Antibody variants against lineage-specific thermal regulator protein

The target is lineage-specific thermal regulator protein, or possibly one domain of it. The site combines helices, their adjoining loops and neighboring strands, and the binder is an antibody Fv.

Target sequence: MRQTPPRKPDALQGTLDLLVLKTLSLGPEHGYGIAAHVQRASDDLLRMEEGSLYPALHRMEQAGWITASWQITDNNRRARVYRLARAGHKRLSDEQARWDRLADGVGRVMRFA

Starting design: VH: QVQLQESGPGLVKPSETLSLTCTVSGFSVNYYLWHWVRQAPGKGLEWLGVITTSGSTLYNTPFTSRLTISVDTSKNQFSLKLSSVTAADTAVYYCARLAFYEENHWGQGTLVTVSS VL: EIVLTQSPDFQSVTPKEKVTITCRASQSIDDYLHWYQQKPDQSPKLLIKHTSELESGIPSRFSGSGSGTDFTLTINSLEAEDAATYYCQQYYSEPYTFGQGTKLEIK

Here is the predicted structure of the unmutated complex.
């Protein structure tokens, strides 16, 4: 158990899951590559720390949303490659819909200024 | 509209390097995984390799020592180099975007003949 | 590597008949399998992704099923335009191998 909360609030867990699932909907990727893609695609607005990413990958694998296997990479080392499972694709669709509703709701409140 | 187009020499001499470029239009090469697949005349499809969004490459085992896949973001292109070619490398070469749960796109294919 | 074996290699069929093509994997690939159609002098076209998900724009007469090692592509009422070669591809692990192909011709 940690004595202090993480630097990034726990409210980002659902966002982390969404970003990982979306990245894997494009194709298989190692954990480091998932983080690199999210950072690049967001123009450096989003960063995934190893301490947040790998526990999330493990949780998603246990939930059956992603699967992993060992593959040989271009540096002749084995890397754990993740890919989206059918249940994960359904989860992605559900989480995208929730995000869209949240963003719409927040936007309506923010316009009251 | 998304389009992929292969380009490169149609004839390569044995022992030389086969070099192809895939030009991507309609979206950025940076945000997808890019594959090369080939098909020898009268034969089936053979997956060669992929470059991921992070720039990592994964190659089919027989090609690990001869194959290089790379991306040129400034030209919105990705490329294939296959060294030390023989007649067995004669094939139609396809570039492709093969996403798991998104739309897939294939180039038209280009025939490369390896001959003296 | 994972070997995919298709059956049959070739089939000549009458329009409106039901056609079944099988793909057997040398080890379990869960449901990580695509089906492609390729007509002469054309690039492959994705029909079915992830074993059973029909690609956008593909007629509903095509369907896919299976899991583990045994997979099936079904064409429920064959049309003349379905004359082509069909390939399965696994994407469970590299290399992402293809089956050897099944050629369908129309009588």
């Amino acid at each position: 158990m940690r004595q202090t909360p993480p630097r990034k609030p726990d409210a980002l867990q659902g966002t982390l899951d969404l970003l990982v699932l979306k990245t894997l909907s494009l194709g298989p990727e190692h954990g480091y590559g998932i983080a690199a893609h999210v950072q690049r695609a967001s123009d450096d607005l989003l960063r995934m720390e190893e301490g947040s990413l790998y526990p999330a990958l493990h949780r998603m694998e246990q939930a059956g949303w992603i699967t992993a296997s060992w593959q040989i990479t271009d540096n002749n080392r084995r890397a754990r490659v993740y890919r989206l499972a059918r249940a994960g694709h359904k989860r992605l669709s559900d989480e995208q819909a929730r995000w869209d509703r949240l963003a719409d709701g927040v936007g309506r409140v923010m316009r009251f200024a | 509209q998304v389009q992929l187009q292969e380009s490169g020499p149609g004839l390569v001499k044995p022992s030389e390097t086969l070099s192809l470029t895939c030009t991507v239009s309609g979206f950025s090469v940076n945000y997808y995984l890019w594959h090369w697949v080939r098909q020898a005349p009268g034969k089936g499809l053979e997956w060669l390799g992929v470059i991921t969004t992070s720039g990592s490459t994964l190659y089919n085992t027989p090609f690990t020592s001869r194959l290089t896949i790379s991306v040129d973001t400034s030209k919105n292109q990705f490329s294939l180099k296959l060294s030390s070619v023989t007649a067995a490398d004669t094939a139609v070469y396809y570039c492709a975007r093969l996403a798991f749960y998104e739309e897939n796109h294939w180039g038209q294919g280009t025939l490369v003949t390896v001959s003296s | 590597e994972i070997v995919l074996t298709q059956s049959p290699d070739f089939q000549s069929v009458t329009p409106k008949e039901k056609v079944t093509i099988t793909c057997r994997a040398s080890q379990s690939i869960d449901d990580y399998l695509h089906w492609y159609q390729q007509k002469p002098d054309q690039s492959p076209k994705l029909l079915i992704k992830h074993t059973s998900e029909l690609e956008s724009g593909i007629p509903s007469r095509f369907s896919g099923s299976g899991s583990g090692t045994d997979f099936t592509l079904t064409i429920n009422s064959l049309e003349a335009e379905d004359a082509a070669t069909y390939y399965c591809q696994q994407y469970y692990s590299e290399p992402y191998t293809f089956g050897q192909g099944t050629k369908l011709e129309i009588k």

Numbering is sequential along each chain, and residues without a heavy-chain or light-chain label belong to the target. All structures and effects on binding come from computation rather than laboratory measurement.

In the starting design, the heavy chain gathers around S25 to P28 and reaches H37, L84 and H89. The light chain meets T67, R83 and R86.

1. Heavy-chain L98I + light-chain S52D is predicted to boost binding and becomes the working design. In CDR-L2, aspartate turns a hydrogen bond with R86 into a salt bridge, while the CDR-H3 isoleucine only grazes L26, as leucine did. Charge pairing is the likelier cause, though the mutations are not separated.

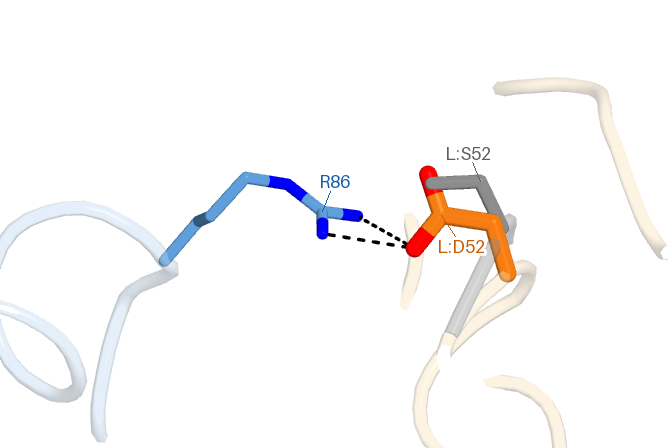
Light-chain S52D beside R86, with the old side chain gray, the new one orange and the target blue. Dashes in these pictures mark polar contacts in a single prediction; a bond that most other predictions lack is treated as absent in the text.

2. Heavy-chain Y31L + Y101W leaves predicted binding about the same and is not kept. Leucine in CDR-H1 still rests on A41. Tryptophan in CDR-H3 preserves the contacts with S25, L84 and H89 and also reaches R86, so both replacements seem to cover the tyrosines' packing roles.

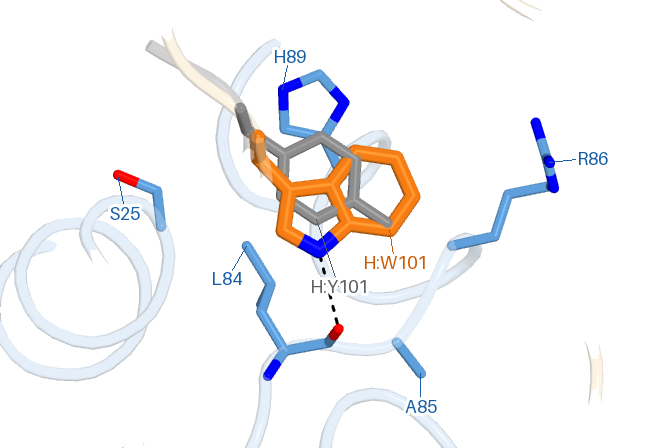
Heavy-chain Y101W among S25, L84, R86 and H89.

3. With heavy-chain I98P + F100L, the predicted effect is negative, and the working design stands. In CDR-H3, proline loses a faint contact with L26, leucine gains one with L84, and heavy-chain Y101 stops packing against S25. Proline's restricted backbone may distort the loop.

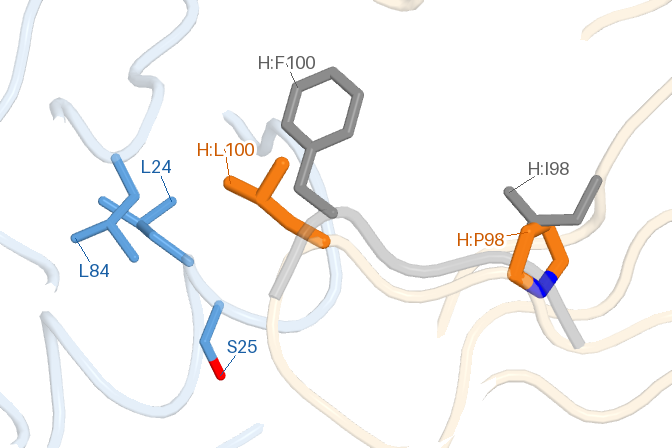
Heavy-chain I98P + F100L near L24, S25 and L84.

4. Heavy-chain T53R + light-chain D52Q is expected to hurt binding and is set aside. The CDR-H2 arginine trades a hydrogen bond to H37 for a salt bridge with E29 and bonds to the backbone of T23, G27 and P28. Neutral glutamine gives up the R86 salt bridge. The losses apparently outweigh arginine's gains.

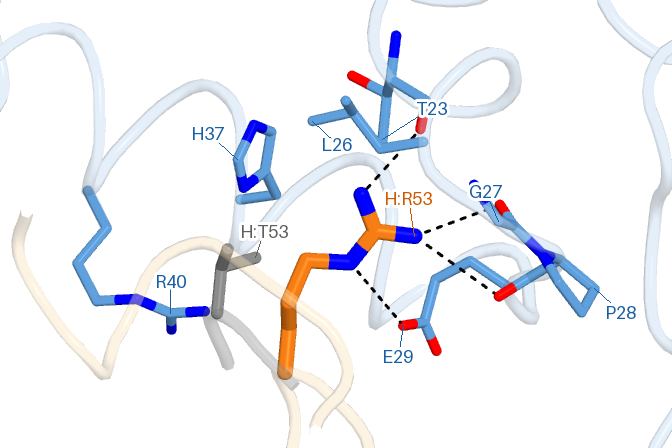
Heavy-chain T53R with T23, G27, P28, E29 and H37.

5. The mutant with heavy-chain E102T + light-chain Y92Q is predicted to bind more weakly and is dropped. Threonine in CDR-H3 lacks glutamate's salt bridge to K22 and hydrogen bond to S25, and heavy-chain Y101 also lets go of S25. Glutamine in CDR-L3 keeps a backbone bond to R83 but loses the ring's packing there. Either mutation could be responsible.

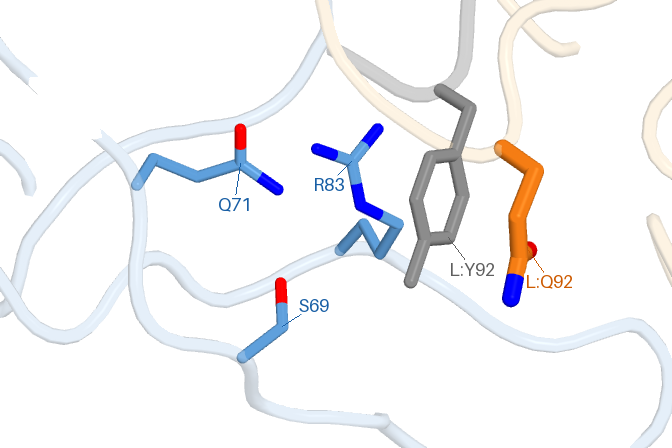
Light-chain Y92Q beside S69, Q71 and R83.

6. Heavy-chain L33Y + light-chain P95R is predicted to boost binding greatly, and both mutations enter the working design. The CDR-H1 tyrosine still packs against L26, but also reaches H37 and hydrogen-bonds to E29. In CDR-L3, where proline made no lasting contact, arginine forms a salt bridge with D74. Each supplies a partner for a target acid, so both may contribute.

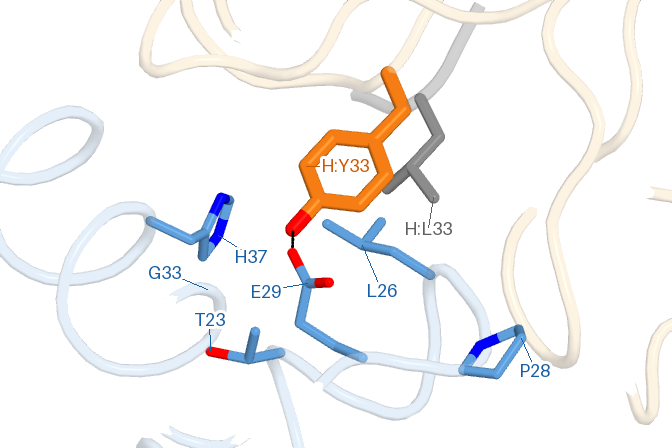
Heavy-chain L33Y among L26, E29 and H37.

7. For heavy-chain F100T + light-chain E94I, the predicted effect is positive, and this becomes the working design. Threonine in CDR-H3 exchanges packing against S25 and L84 for contact with G27 and hydrogen bonds to the backbone of L24 and S25. Isoleucine in CDR-L3 loses packing against P28 and V81 but bonds to Q71 through its backbone. It also removes a negative charge near E29, plausibly relieving repulsion.

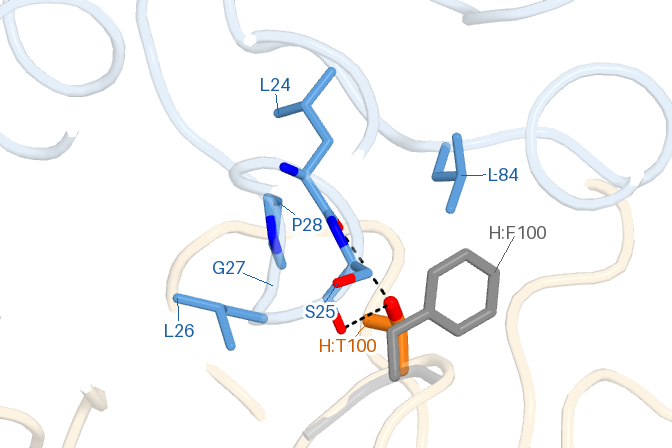
Heavy-chain F100T with L24, S25, G27 and L84.

8. Heavy-chain Y33N + Y101Q is predicted to diminish binding and is not adopted. The short CDR-H1 asparagine loses E29 and H37 and scarcely reaches L26. Glutamine in CDR-H3 retains tyrosine's partners and adds a hydrogen bond to H89, which points to the missing CDR-H1 ring as the likelier cause.

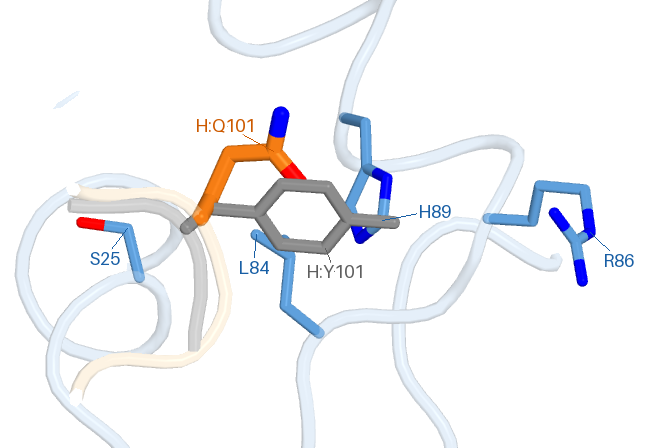
Heavy-chain Y101Q near S25, L84 and H89.

9. Heavy-chain A99T + light-chain I94L makes little difference to predicted binding, so the working design stays. The CDR-H3 threonine lies against L26 as alanine did, and the CDR-L3 leucine adds packing against P28 and V81. That gain may be offset as heavy-chain T100 loses its side-chain hydrogen bonds.

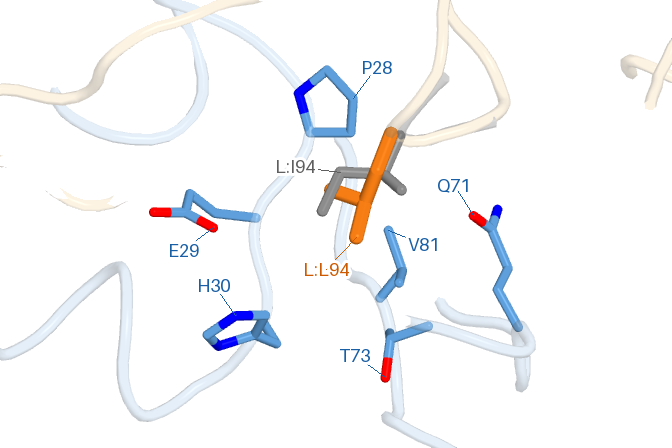
Light-chain I94L near P28, Q71 and V81.

10. The predicted effect of heavy-chain A99L + T100L is neutral, and neither is kept. The CDR-H3 leucines pack along S25 to G27, and heavy-chain Y101 gains bonds to the backbone of L84 and R86. This may compensate for the loss of threonine's side-chain bonds and of those from heavy-chain E102 to K22 and S25.

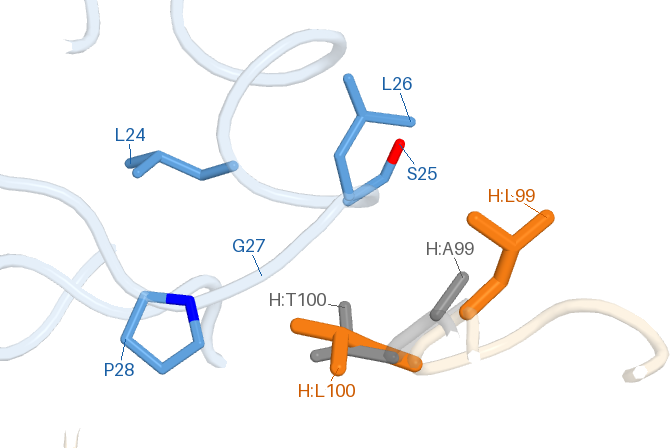
Heavy-chain A99L + T100L alongside L24 to P28.

11. Heavy-chain I98L + A99T is expected neither to help nor to hurt, and is left out. Leucine brushes L26 and threonine packs against it, much like the residues they replace. This part of CDR-H3 appears to accept modest changes in shape.

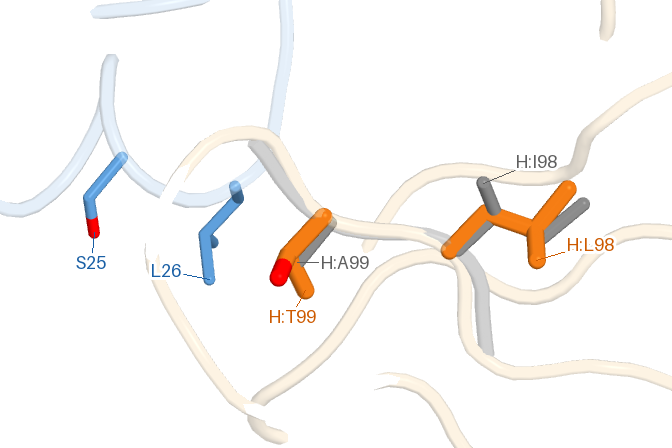
Heavy-chain I98L + A99T beside S25 and L26.

12. Light-chain I94R + Y96W has a negative predicted effect and is set aside. In CDR-L3, arginine gains a salt bridge with E29 and a hydrogen bond to H30, but tryptophan only skims P28, where tyrosine packed. Light-chain R95 also loses the bond it makes to the I72 backbone in the working design. The added bulk may unsettle the loop.

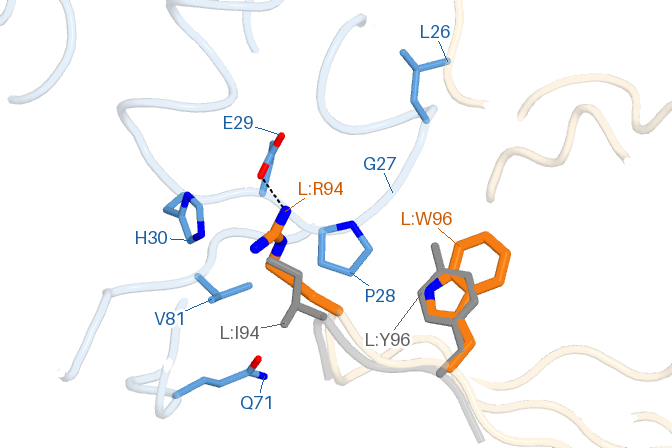
Light-chain I94R + Y96W with P28, E29, H30 and V81.

13. With heavy-chain I98L + light-chain Y92F, predicted binding holds level and the working design is unchanged. Leucine again grazes L26. The CDR-L3 phenylalanine reproduces tyrosine's packing against S69 and R83 and its backbone bonds, suggesting that the hydroxyl is dispensable.

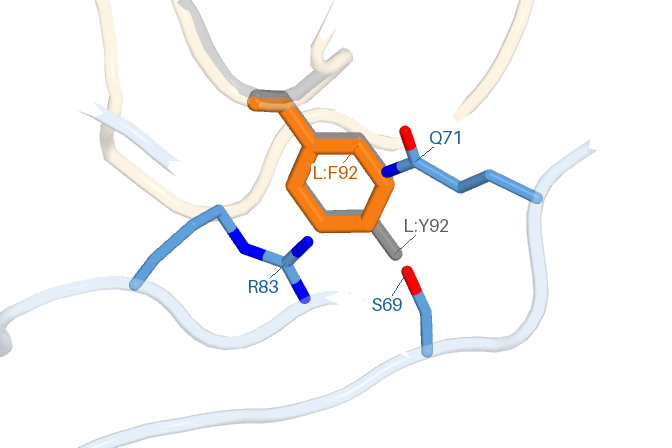
Light-chain Y92F beside S69, Q71 and R83.

14. The mutant with heavy-chain I98W + light-chain Y32K is predicted to bind far more weakly and is dropped. Lysine in CDR-L1 loses tyrosine's packing against L84 and its hydrogen bonds to T67 and the L84 backbone, while placing a positive charge by R83. Tryptophan hardly meets L26 and may crowd CDR-H3, where heavy-chain T100 loses its side-chain bonds. Both could contribute.

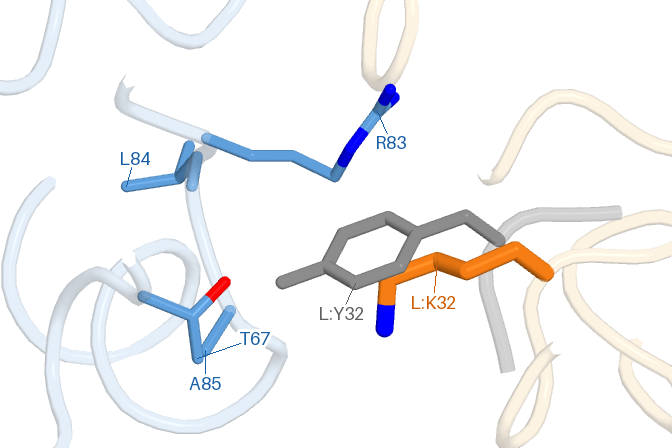
Light-chain Y32K among T67, R83 and L84.

15. Heavy-chain T53Q + E102D is expected to hurt binding and is not kept. Glutamine in CDR-H2 touches H37 without threonine's hydrogen bond. Aspartate in CDR-H3 holds the K22 salt bridge but loses S25. Side-chain length may therefore matter even when polarity is preserved.

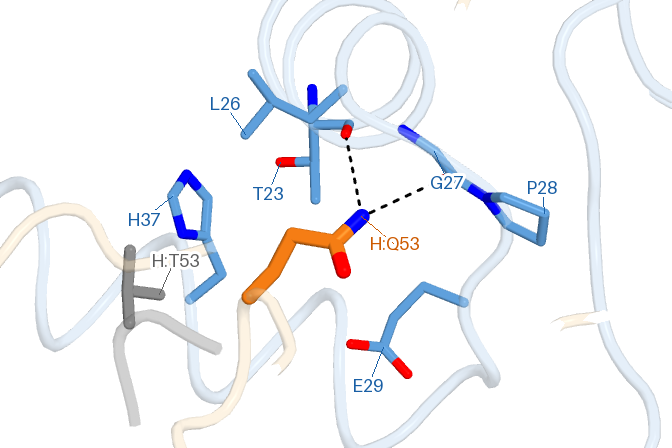
Heavy-chain T53Q near E29 and H37, with the old binder laid onto the new pose.

16. Light-chain I94Q + R95D is predicted to diminish binding, so the working design stands. In CDR-L3, glutamine gains contacts with P28, E29 and V81 in place of the Q71 bond. Aspartate loses the I72 backbone bond and finds no stable partner, and its charge may be unwelcome near D74.

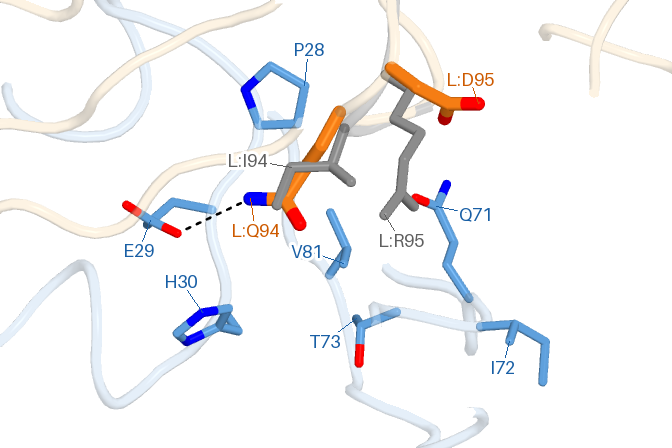
Light-chain I94Q + R95D with P28, E29, Q71, I72 and V81.

17. Light-chain D30L + H50Y leaves predicted binding essentially unchanged and is not adopted. Leucine in CDR-L1 packs against T67, which aspartate only brushed. Tyrosine in CDR-L2 keeps the R86 contacts and adds A85 and a bond to the L84 backbone. Lost hydrogen bonds from heavy-chain T100 may cancel these gains.

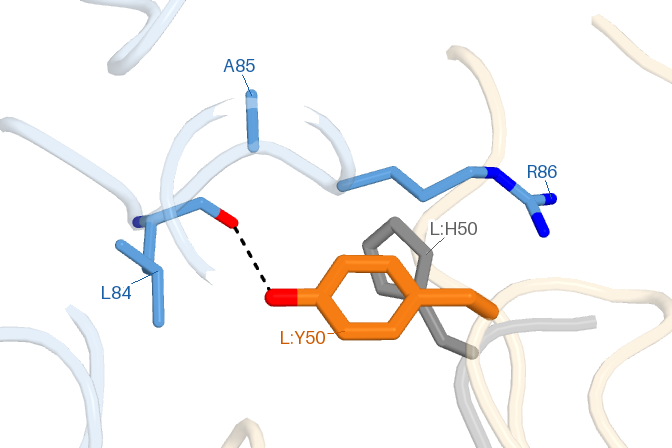
Light-chain H50Y beside L84, A85 and R86.

The best design overall is mutant 7, which carries heavy-chain L33Y + L98I + F100T and light-chain S52D + E94I + P95R. It is predicted to bind far more tightly than the start, with a confidently modelled interface.

Final design: VH: QVQLQESGPGLVKPSETLSLTCTVSGFSVNYYYWHWVRQAPGKGLEWLGVITTSGSTLYNTPFTSRLTISVDTSKNQFSLKLSSVTAADTAVYYCARIATYEENHWGQGTLVTVSS VL: EIVLTQSPDFQSVTPKEKVTITCRASQSIDDYLHWYQQKPDQSPKLLIKHTDELESGIPSRFSGSGSGTDFTLTINSLEAEDAATYYCQQYYSIRYTFGQGTKLEIK

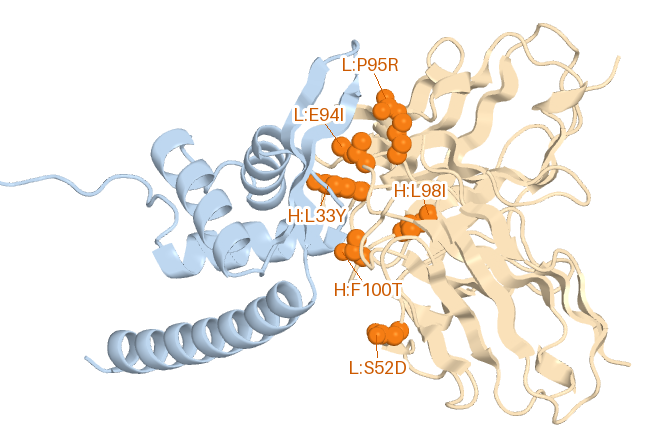
The final complex, with the target pale blue, the binder pale orange and side chains that differ from the start as orange spheres.

The predictions favor a binder that covers S25 to E29 with its heavy chain and R83 to R86 with its light chain, though paired mutations make each positional preference an inference. They favor tyrosine at heavy-chain 33 to span L26, E29 and H37, a small hydrogen-bonding residue at heavy-chain 53, and glutamate at heavy-chain 102 to reach both K22 and S25. Heavy-chain 100 accommodates threonine or leucine, and heavy-chain 101 tyrosine or tryptophan.

Acidic partners around R86, including aspartate at light-chain 52, also appear to suit this target. So do tyrosine at light-chain 32, an aromatic ring at light-chain 92, an aliphatic residue at light-chain 94 and arginine at light-chain 95. The predictions argue against proline or tryptophan at heavy-chain 98, lysine facing R83, acids at light-chain 94 or 95, and enlarging light-chain 94 and 96 together.